Researcher: The target is Fe2+ transport system protein A from Methanosarcinaceae, possibly one domain of it.

Target sequence: MTPPIPLAMVSEGTETKVAGINASRSLADRLKAMGFIEDCPIKVTRDHMGSLIVEISGCKYALGKGMASKILVRPIN

Starting nanobody, numbered sequentially along the chain: EVQLVESGGGLVQTGDSLRLSCAASGSIKGLNIAAWFRQAPGKQRELVARVNAGDNTWYADFAKVRFTISRDTAKQTVYLQMSSLRPEDTAVYYCAVNEGFDLYWGQGTQVTVSS

Computed backbone of the complex, before any changes:
């Protein structure tokens, strides 16, 4: 089974799916409420200076790259 | 098959500098993200510095000013210049480079900073 990788290492334009969140309980709960739930599709739409712009469940979010490094993803297929 | 090999770690004193290198043993194709992570005993691996395909850099707050990520595309080598090292910088440092969905990790190089 391919190990999940940090979202911060996913190239712009790539579709993935959430595999987990490696963060504090408080932050993990907040991310889950935003839609960062295991097996949900997530796309990196832009790799901007301090942020990664992602789309999940039809909504776009700007994630700090430190935060993005705590979200683990797998290939969509 | 591509393997990343880190070097340049060691035991140093507070205030010293170190330059970490991460060289690819095979050809990595495409435009890539390169990064350094670190992991101290009992802690989670954390992102230290990152450079994207467009040469835009990012640093964690603890690394700003003191650390510089760079790369030499011709040598397929990624560097982390660390200055003003502190005991809390003690960790195993890992480089990572992507090739599409493939993420390559080095095996790590130990950095130990004594008082």
């Amino acid at each position: 089974m391919t190990p999940p990788i940090p979202l911060a290492m996913v190239s712009e334009g790539t579709e993935t799916k959430v595999a987990g969140i490696n963060a504090s309980r408080s932050l993990a709960d907040r991310l889950k409420a935003m839609g960062f739930i295991e097996d949900c599709p997530i796309k990196v739409t832009r790799d901007h200076m301090g942020s990664l712009i992602v789309e999940i469940s039809g909504c776009k979010y700007a994630l700090g790259k430190g935060m993005a490094s705590k979200i683990l993803v797998r290939p969509i297929n | 098959e591509v393997q990343l090999v880190e070097s340049g770690g060691g035991l140093v004193q507070t205030g010293d500098s170190l330059r970490l290198s991460c060289a690819a043993s095979g050809s990595i194709k495409g435009l890539n993200i390169a990064a350094w992570f670190r992991q101290a005993p009992g802690k989670q691996r954390e992102l230290v510095a990152r450079v994207n395909a467009g040469d835009n850099t990012w640093y964690a707050d603890f690394a700003k000013v003191r650390f510089t990520i760079s790369r030499d595309t011709a040598k397929q080598t990624v560097y982390l210049q660390m200055s003003s090292l502190r005991p809390e910088d003690t960790a195993v440092y890992y480089c990572a480079v992507n090739e599409g969905f493939d993420l390559y990790w080095g095996q790590g190089t130990q950095v130990t900073v004594s008082s």

All structures and binding effects here are computed, and none is measured.

What does p.Leu31Val do in the binder's CDR1?

Modeller: This mutant ranks lower than the starting design. Neither leucine nor valine makes steady contact with the target. Elsewhere, binder Asn32 gains a hydrogen bond to target Ser11, while binder Trp105 loses its packing against target Pro6. The effect seems indirect, and the starting design remains the incumbent.

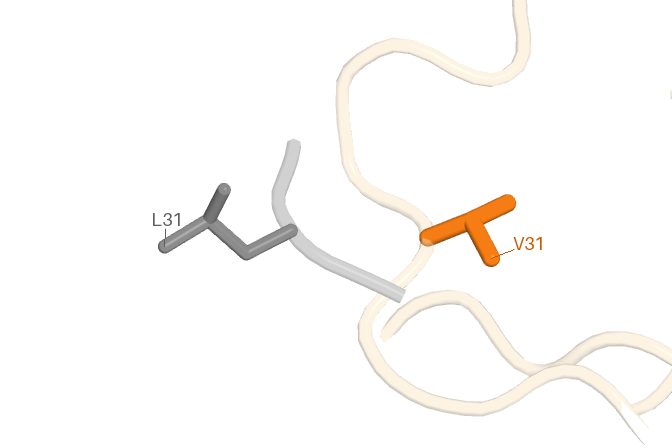
The site of p.Leu31Val, with the old binder laid onto the new pose and no target residue near enough to draw; in close-ups the old side chain is gray, the new one orange and target residues blue. Only one of the repeated predictions is pictured each time, with dashes for its possible hydrogen bonds; a bond that most other predictions lack is treated as absent in the text.

Researcher: What about p.Phe101Gln, in CDR3?

Modeller: It ranks about level with the incumbent and is not kept. Phenylalanine lies against target Thr14, Thr16, Arg74 and Pro75, a largely strand surface, whereas glutamine only grazes Pro75. Binder Ile33 also loses touch with target Val10. The contacts don't explain why these losses cost so little.

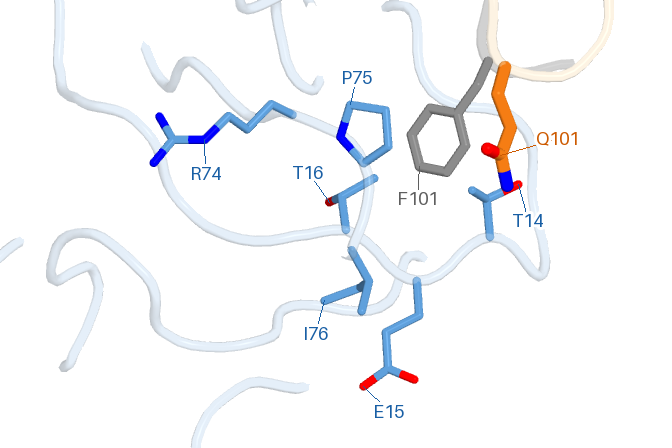
The p.Phe101Gln site with target Thr14, Thr16, Arg74 and Pro75 among the residues drawn.

Researcher: And p.Leu103Val, further along that loop?

Modeller: That mutation is predicted to stabilize the complex, and the mutant becomes the incumbent. Valine keeps leucine's hydrophobic contacts with target Ile5 and Met9, and binder Ala96 now reaches Met9 too. The shorter side chain may let this target loop settle closer to the nanobody.

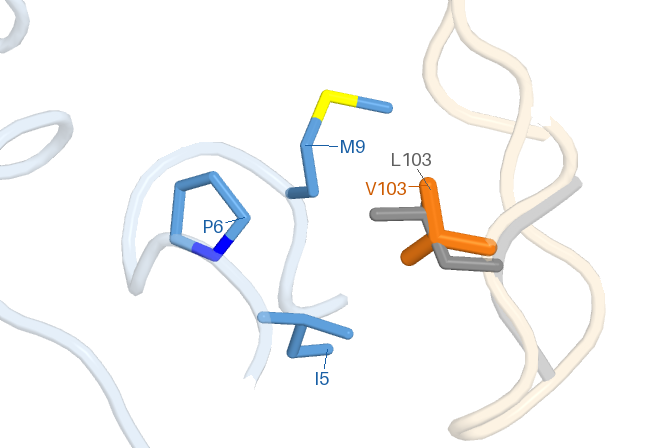
The p.Leu103Val site with target Ile5, Pro6 and Met9.

Researcher: With Val103 in place, how does p.Phe101Met fare?

Modeller: It is expected to enhance affinity, so Met101 is carried forward with Val103. In the Val103 background, phenylalanine contacts target Ile5, Thr16, Val73, Arg74 and Pro75. Methionine gives up Val73, keeps the others and adds Val10 and Thr14. A flexible, nonpolar chain probably follows this surface more closely than a rigid ring can.

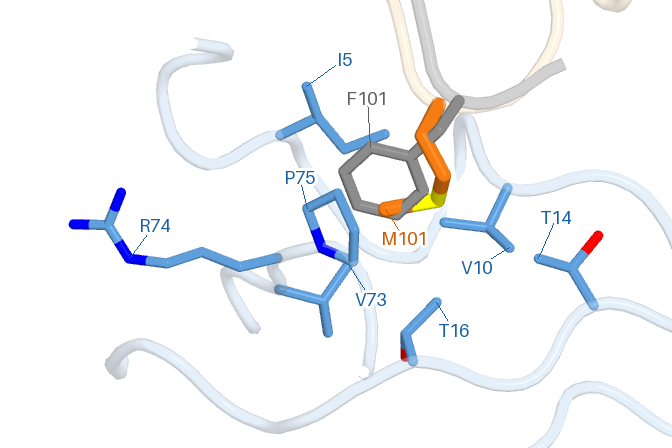
The p.Phe101Met site with target Ile5, Val10, Thr14, Thr16, Val73, Arg74 and Pro75.

Researcher: What happens with p.Gly54Arg, in CDR2?

Modeller: The ranking is essentially unchanged, and Gly54 stays. Glycine has no lasting target contact, while arginine forms a salt bridge with target Glu12 and a hydrogen bond to the backbone of target Asp47. The cost of shedding water and immobilizing a long side chain may cancel what those bonds offer.

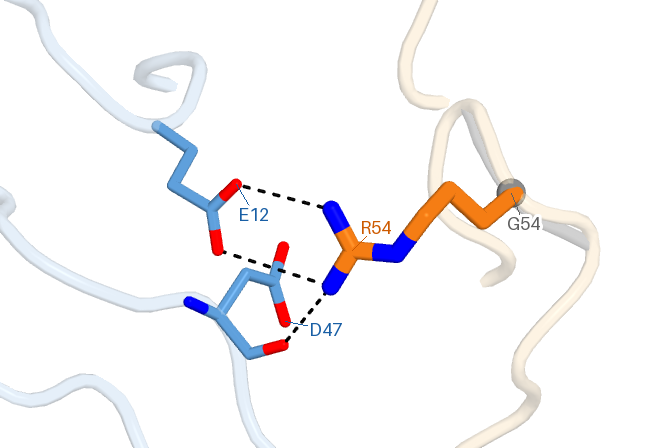
The p.Gly54Arg site with target Glu12 and Asp47.

Researcher: And p.Thr57Ile, in the same loop?

Modeller: Predicted affinity holds about steady, so the incumbent stands. Threonine only brushes target Met49, and isoleucine has no consistent partner. Extra hydrophobicity presumably gains nothing where there is so little to pack against.

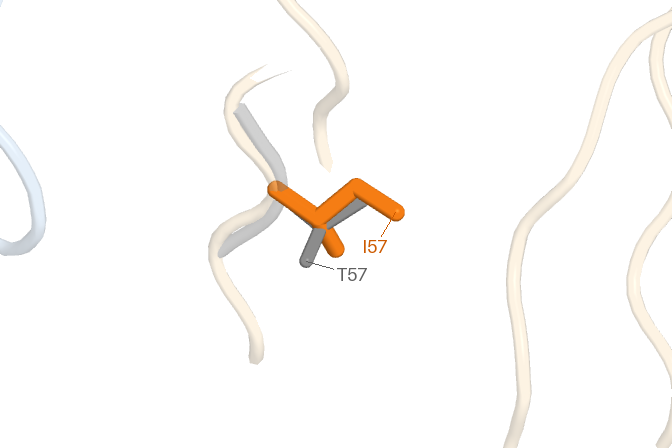
The p.Thr57Ile site, with no target residue close enough to draw.

Researcher: Back in CDR3, what does p.Gly100Lys do?

Modeller: It is predicted to destabilize the complex and is dropped. Neither residue at this position engages the target steadily, but neighbouring binder Met101 loses target Val10 and Arg74. Glycine allows backbone shapes that other residues find costly, so it may help the loop position that methionine.

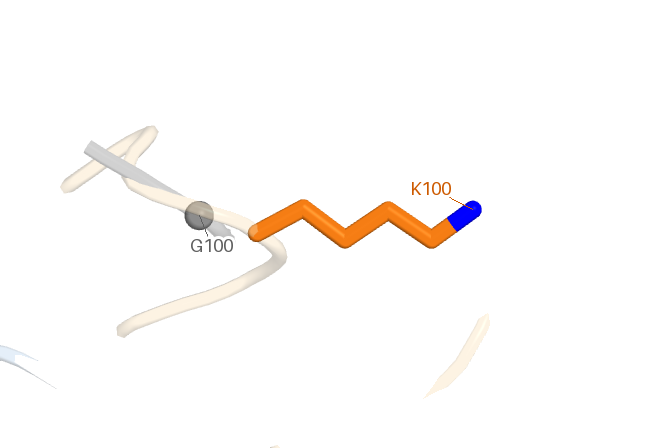
The p.Gly100Lys site, with no target residue within drawing range.

Researcher: How does p.Met101Asn compare?

Modeller: The mutant ranks lower, and Met101 is retained. Methionine's broad packing shrinks to glancing contact with target Thr14 and Pro75. Binder Asn98 also loses its hydrogen bond to target Ser11, although binder Asn32 now rests against that serine. Like glutamine, asparagine covers little of the patch. Since glutamine tied with phenylalanine, the likely advantage is methionine's particular fit, beyond being nonpolar.

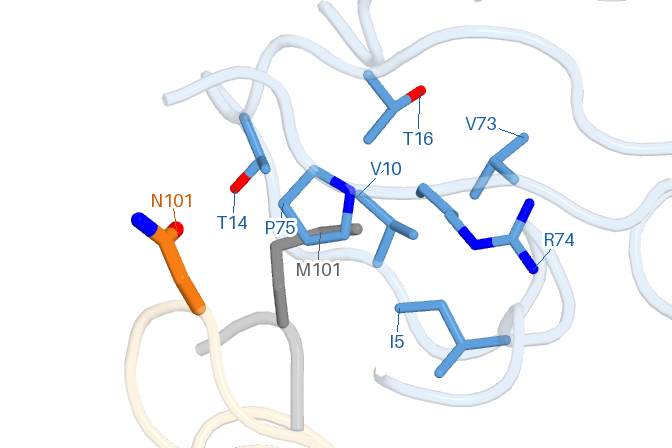
The p.Met101Asn site with target Ile5, Val10, Thr14, Thr16, Arg74 and Pro75 among the residues drawn.

Researcher: What about p.Asn52Asp, in CDR2?

Modeller: It is expected to reduce affinity sharply and is not adopted. Asparagine sits against target Asp47, on a strand, and hydrogen-bonds to it. Aspartate holds no steady contact, and the binder shifts on the target. Although similar in size, it replaces a hydrogen-bond donor with a negative charge, which Asp47 probably repels.

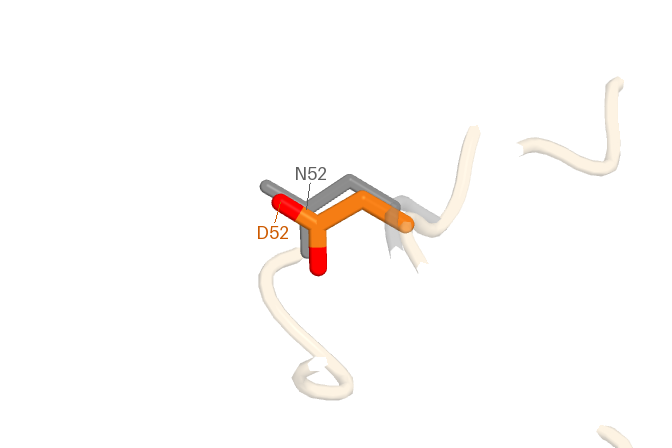
The p.Asn52Asp site, with the old binder laid onto the new pose and no target residue near enough to draw.

Researcher: And p.Ala35Val, in CDR1?

Modeller: This one ranks far below the incumbent. Binder Ala35 nestles against target Met9, and with valine no reliable binding arrangement emerges. There are thus no new contacts to interpret, but a branched side chain plausibly takes up space that Met9 needs. Ala35 stays.

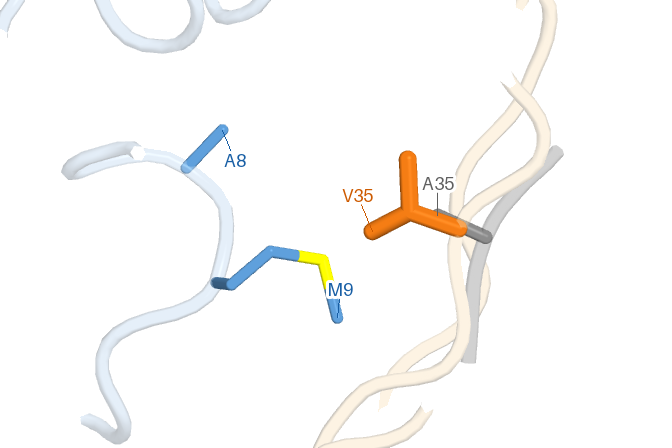
The p.Ala35Val mutant laid onto the incumbent's pose, with target Ala8 and Met9.

Researcher: What does p.Val103Trp do in CDR3?

Modeller: The prediction is a strongly destabilized complex, so valine is kept. It fits against target Ile5 and Met9, whereas the tryptophan mutant cannot be placed on the target with confidence. Given that valine already outranks leucine, a bulky indole probably overfills the site.

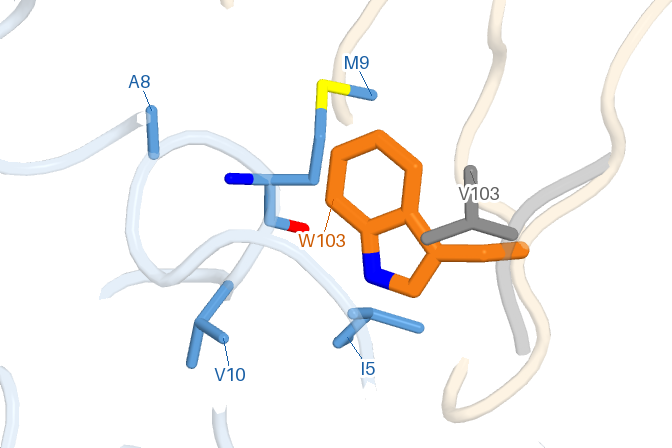
The p.Val103Trp mutant laid onto the incumbent's pose, with target Ile5, Ala8, Met9 and Val10.

Researcher: How about p.Asn98Met, also in CDR3?

Modeller: It ranks much lower and is set aside. Binder Asn98 hydrogen-bonds to target Ser11 and the backbone of target Met9. With methionine, the placement of the binder is uncertain. Its side chain cannot replace the amide's bonds, which may leave polar groups on the target loop without partners.

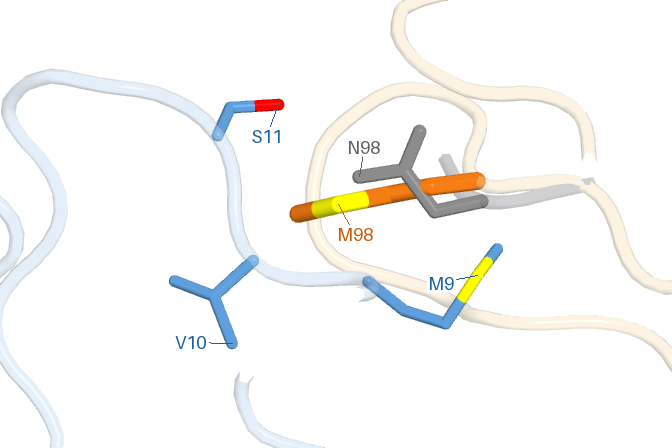
The p.Asn98Met site with target Met9, Val10 and Ser11.

Researcher: And p.Val103Gly?

Modeller: A large drop in affinity is expected, so Val103 remains. Glycine loses target Met9 and scarcely reaches Ile5. Binder Asn98 picks up packing against Met9 but loses its bond to target Ser11. Removing the side chain probably leaves a gap and loosens the loop. Together with leucine and tryptophan, this suggests a site suited to a compact hydrophobic group.

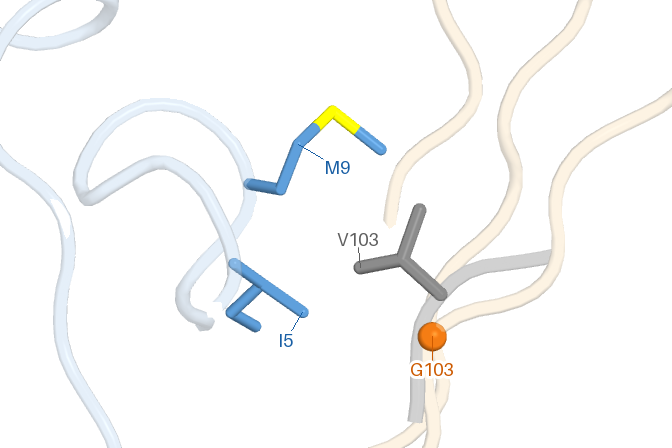
The p.Val103Gly site with target Ile5 and Met9.

Researcher: What happens with p.Asn98Arg?

Modeller: It is predicted to destabilize the complex substantially, and the incumbent is unchanged. Arginine keeps the hydrogen bond to the target's Met9 backbone and lies against Met9 and Val10, but the Ser11 bond disappears. Binder Met101 also loses target Ile5 and Val10, and binder Leu47 loses target Lys65. Being able to hydrogen-bond seems insufficient when the longer chain disturbs other packing.

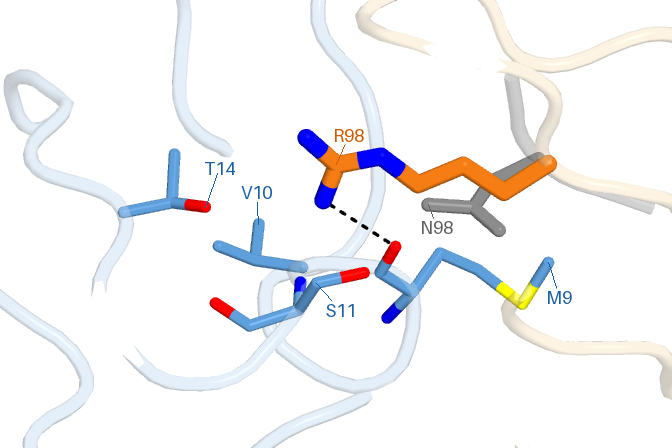
The p.Asn98Arg site with target Met9, Val10, Ser11 and Thr14.

Researcher: In CDR2, how does p.Asn52Tyr fare?

Modeller: The incumbent ranks higher, so Asn52 stays. Tyrosine still contacts target Asp47 but loses the hydrogen bond to it, and binder Met101 loses target Val10. Binder Asn56 gains bonds to the side chain and backbone of Asp47 and to target Lys65, apparently without compensating fully. As with aspartate, the result suggests that a small neutral donor suits this position.

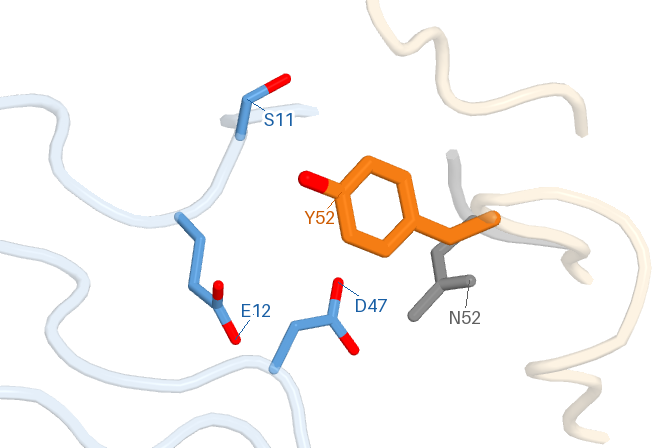
The p.Asn52Tyr site with target Ser11, Glu12 and Asp47.

Researcher: What about p.Ala96Pro, at the base of CDR3?

Modeller: It falls far lower in the ranking and is discarded. Proline contacts target Met9 just as alanine does, and binder Phe37 gains contact with target Ser69, so the contacts don't account for the drop. Proline's constrained backbone and missing amide hydrogen might strain the start of the loop.

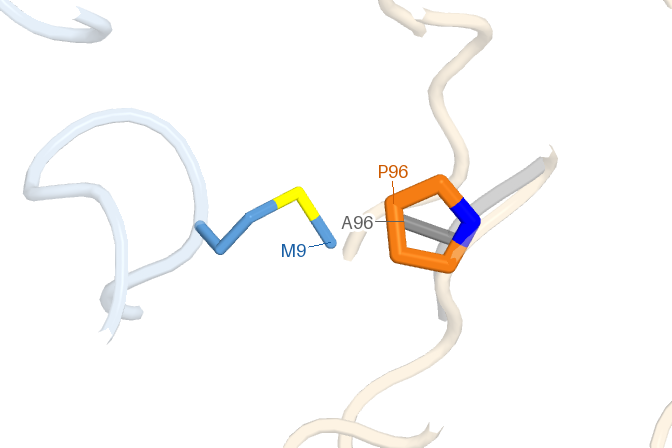
The p.Ala96Pro site with target Met9.

Researcher: And p.Arg50Asn, in CDR2?

Modeller: It is expected to reduce affinity greatly, so Arg50 is retained. Arginine forms a salt bridge with target Asp47, hydrogen-bonds to the backbone of target Ala8 and lies against target Lys65, despite their like charges. The asparagine mutant yields no dependable pose. A short, neutral amide probably cannot span those partners.

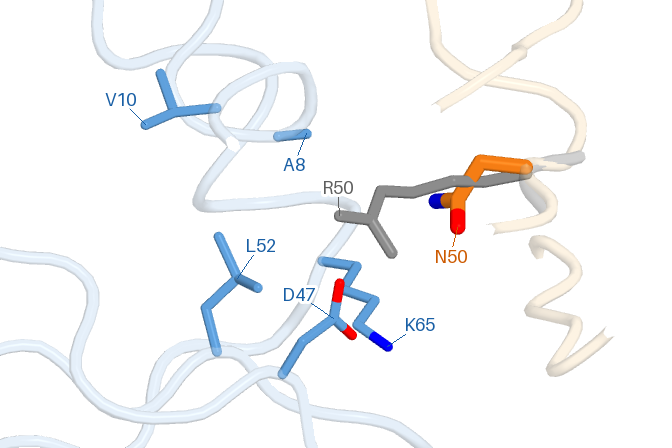
The p.Arg50Asn mutant laid onto the incumbent's pose, with target Ala8, Val10, Asp47, Leu52 and Lys65.

Researcher: How does p.Arg50Leu compare?

Modeller: It also ranks far lower and is not kept. Again, no convincing complex is modelled. Leucine removes the positive charge near target Lys65, but its side chain can bond to neither Asp47 nor Ala8. Both substitutions suggest that arginine's reach and polar bonds outweigh any repulsion from the lysine.

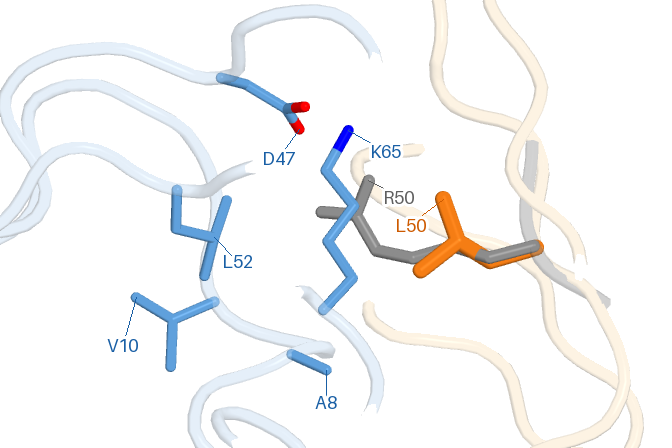
The p.Arg50Leu mutant laid onto the incumbent's pose, with target Ala8, Val10, Asp47, Leu52 and Lys65.

Researcher: What does p.Asn98Trp do in CDR3?

Modeller: Marked destabilization is predicted, and Asn98 stays. The binder's position becomes uncertain, so nothing can be said to replace asparagine's bonds to target Met9 and Ser11. Methionine, arginine and tryptophan are all larger than asparagine, which suggests that this spot needs both compactness and well-placed polar atoms.

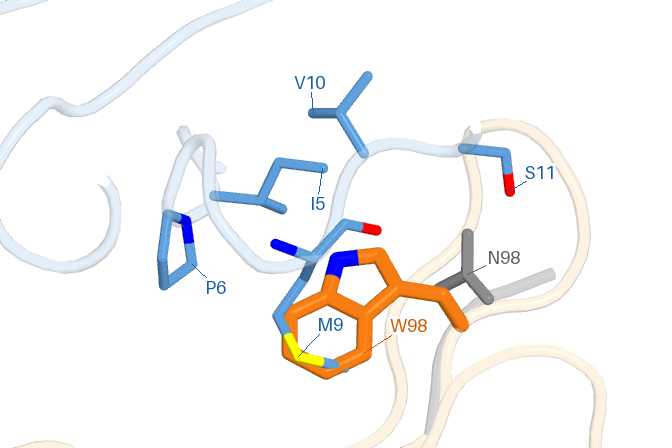
The p.Asn98Trp mutant laid onto the incumbent's pose, with target Ile5, Pro6, Met9, Val10 and Ser11.

Researcher: Which design comes out best overall?

Modeller: The one carrying p.Leu103Val and p.Phe101Met. It ranks far higher than the starting design, and its interface is predicted with confidence.

Final sequence: EVQLVESGGGLVQTGDSLRLSCAASGSIKGLNIAAWFRQAPGKQRELVARVNAGDNTWYADFAKVRFTISRDTAKQTVYLQMSSLRPEDTAVYYCAVNEGMDVYWGQGTQVTVSS

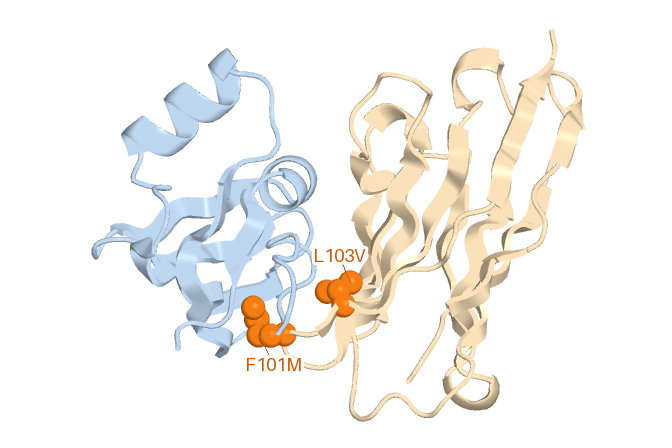
The whole final complex, with the target pale blue, the binder pale orange and side chains that differ from the start shown as orange spheres.

Researcher: So what does this target want from a binder?

Modeller: The predictions favor a close hydrophobic fit around target Met9, which binder Ile33, Ala35, Phe37, Ala96 and Val103 surround. Alanine is preferred at 35 and 96, and a compact hydrophobe at 103. Beside them, flexible Met101 covers the patch formed by target Ile5, Val10, Thr14, Thr16, Arg74 and Pro75.

They also favor precise polar partners: a small amide at binder position 98 for the target's Met9 backbone and Ser11, arginine at 50 for Asp47 and the Ala8 backbone, and a neutral donor at 52 for Asp47. Binder Leu47 and Trp58 meet the target helix around Lys65, Gln44 bonds to target Asn22, and Trp105 rests on target Pro6, though no mutant tests those binder residues.

The predictions argue against crowding Met9, emptying position 103, putting proline at 96, enlarging Asn98 or Asn52, removing Arg50's charge and reach, or facing target Asp47 with another acid. They show no gain from the peripheral changes at binder positions 54 and 57, and they favor keeping Leu31 and Gly100, even though neither steadily touches the target.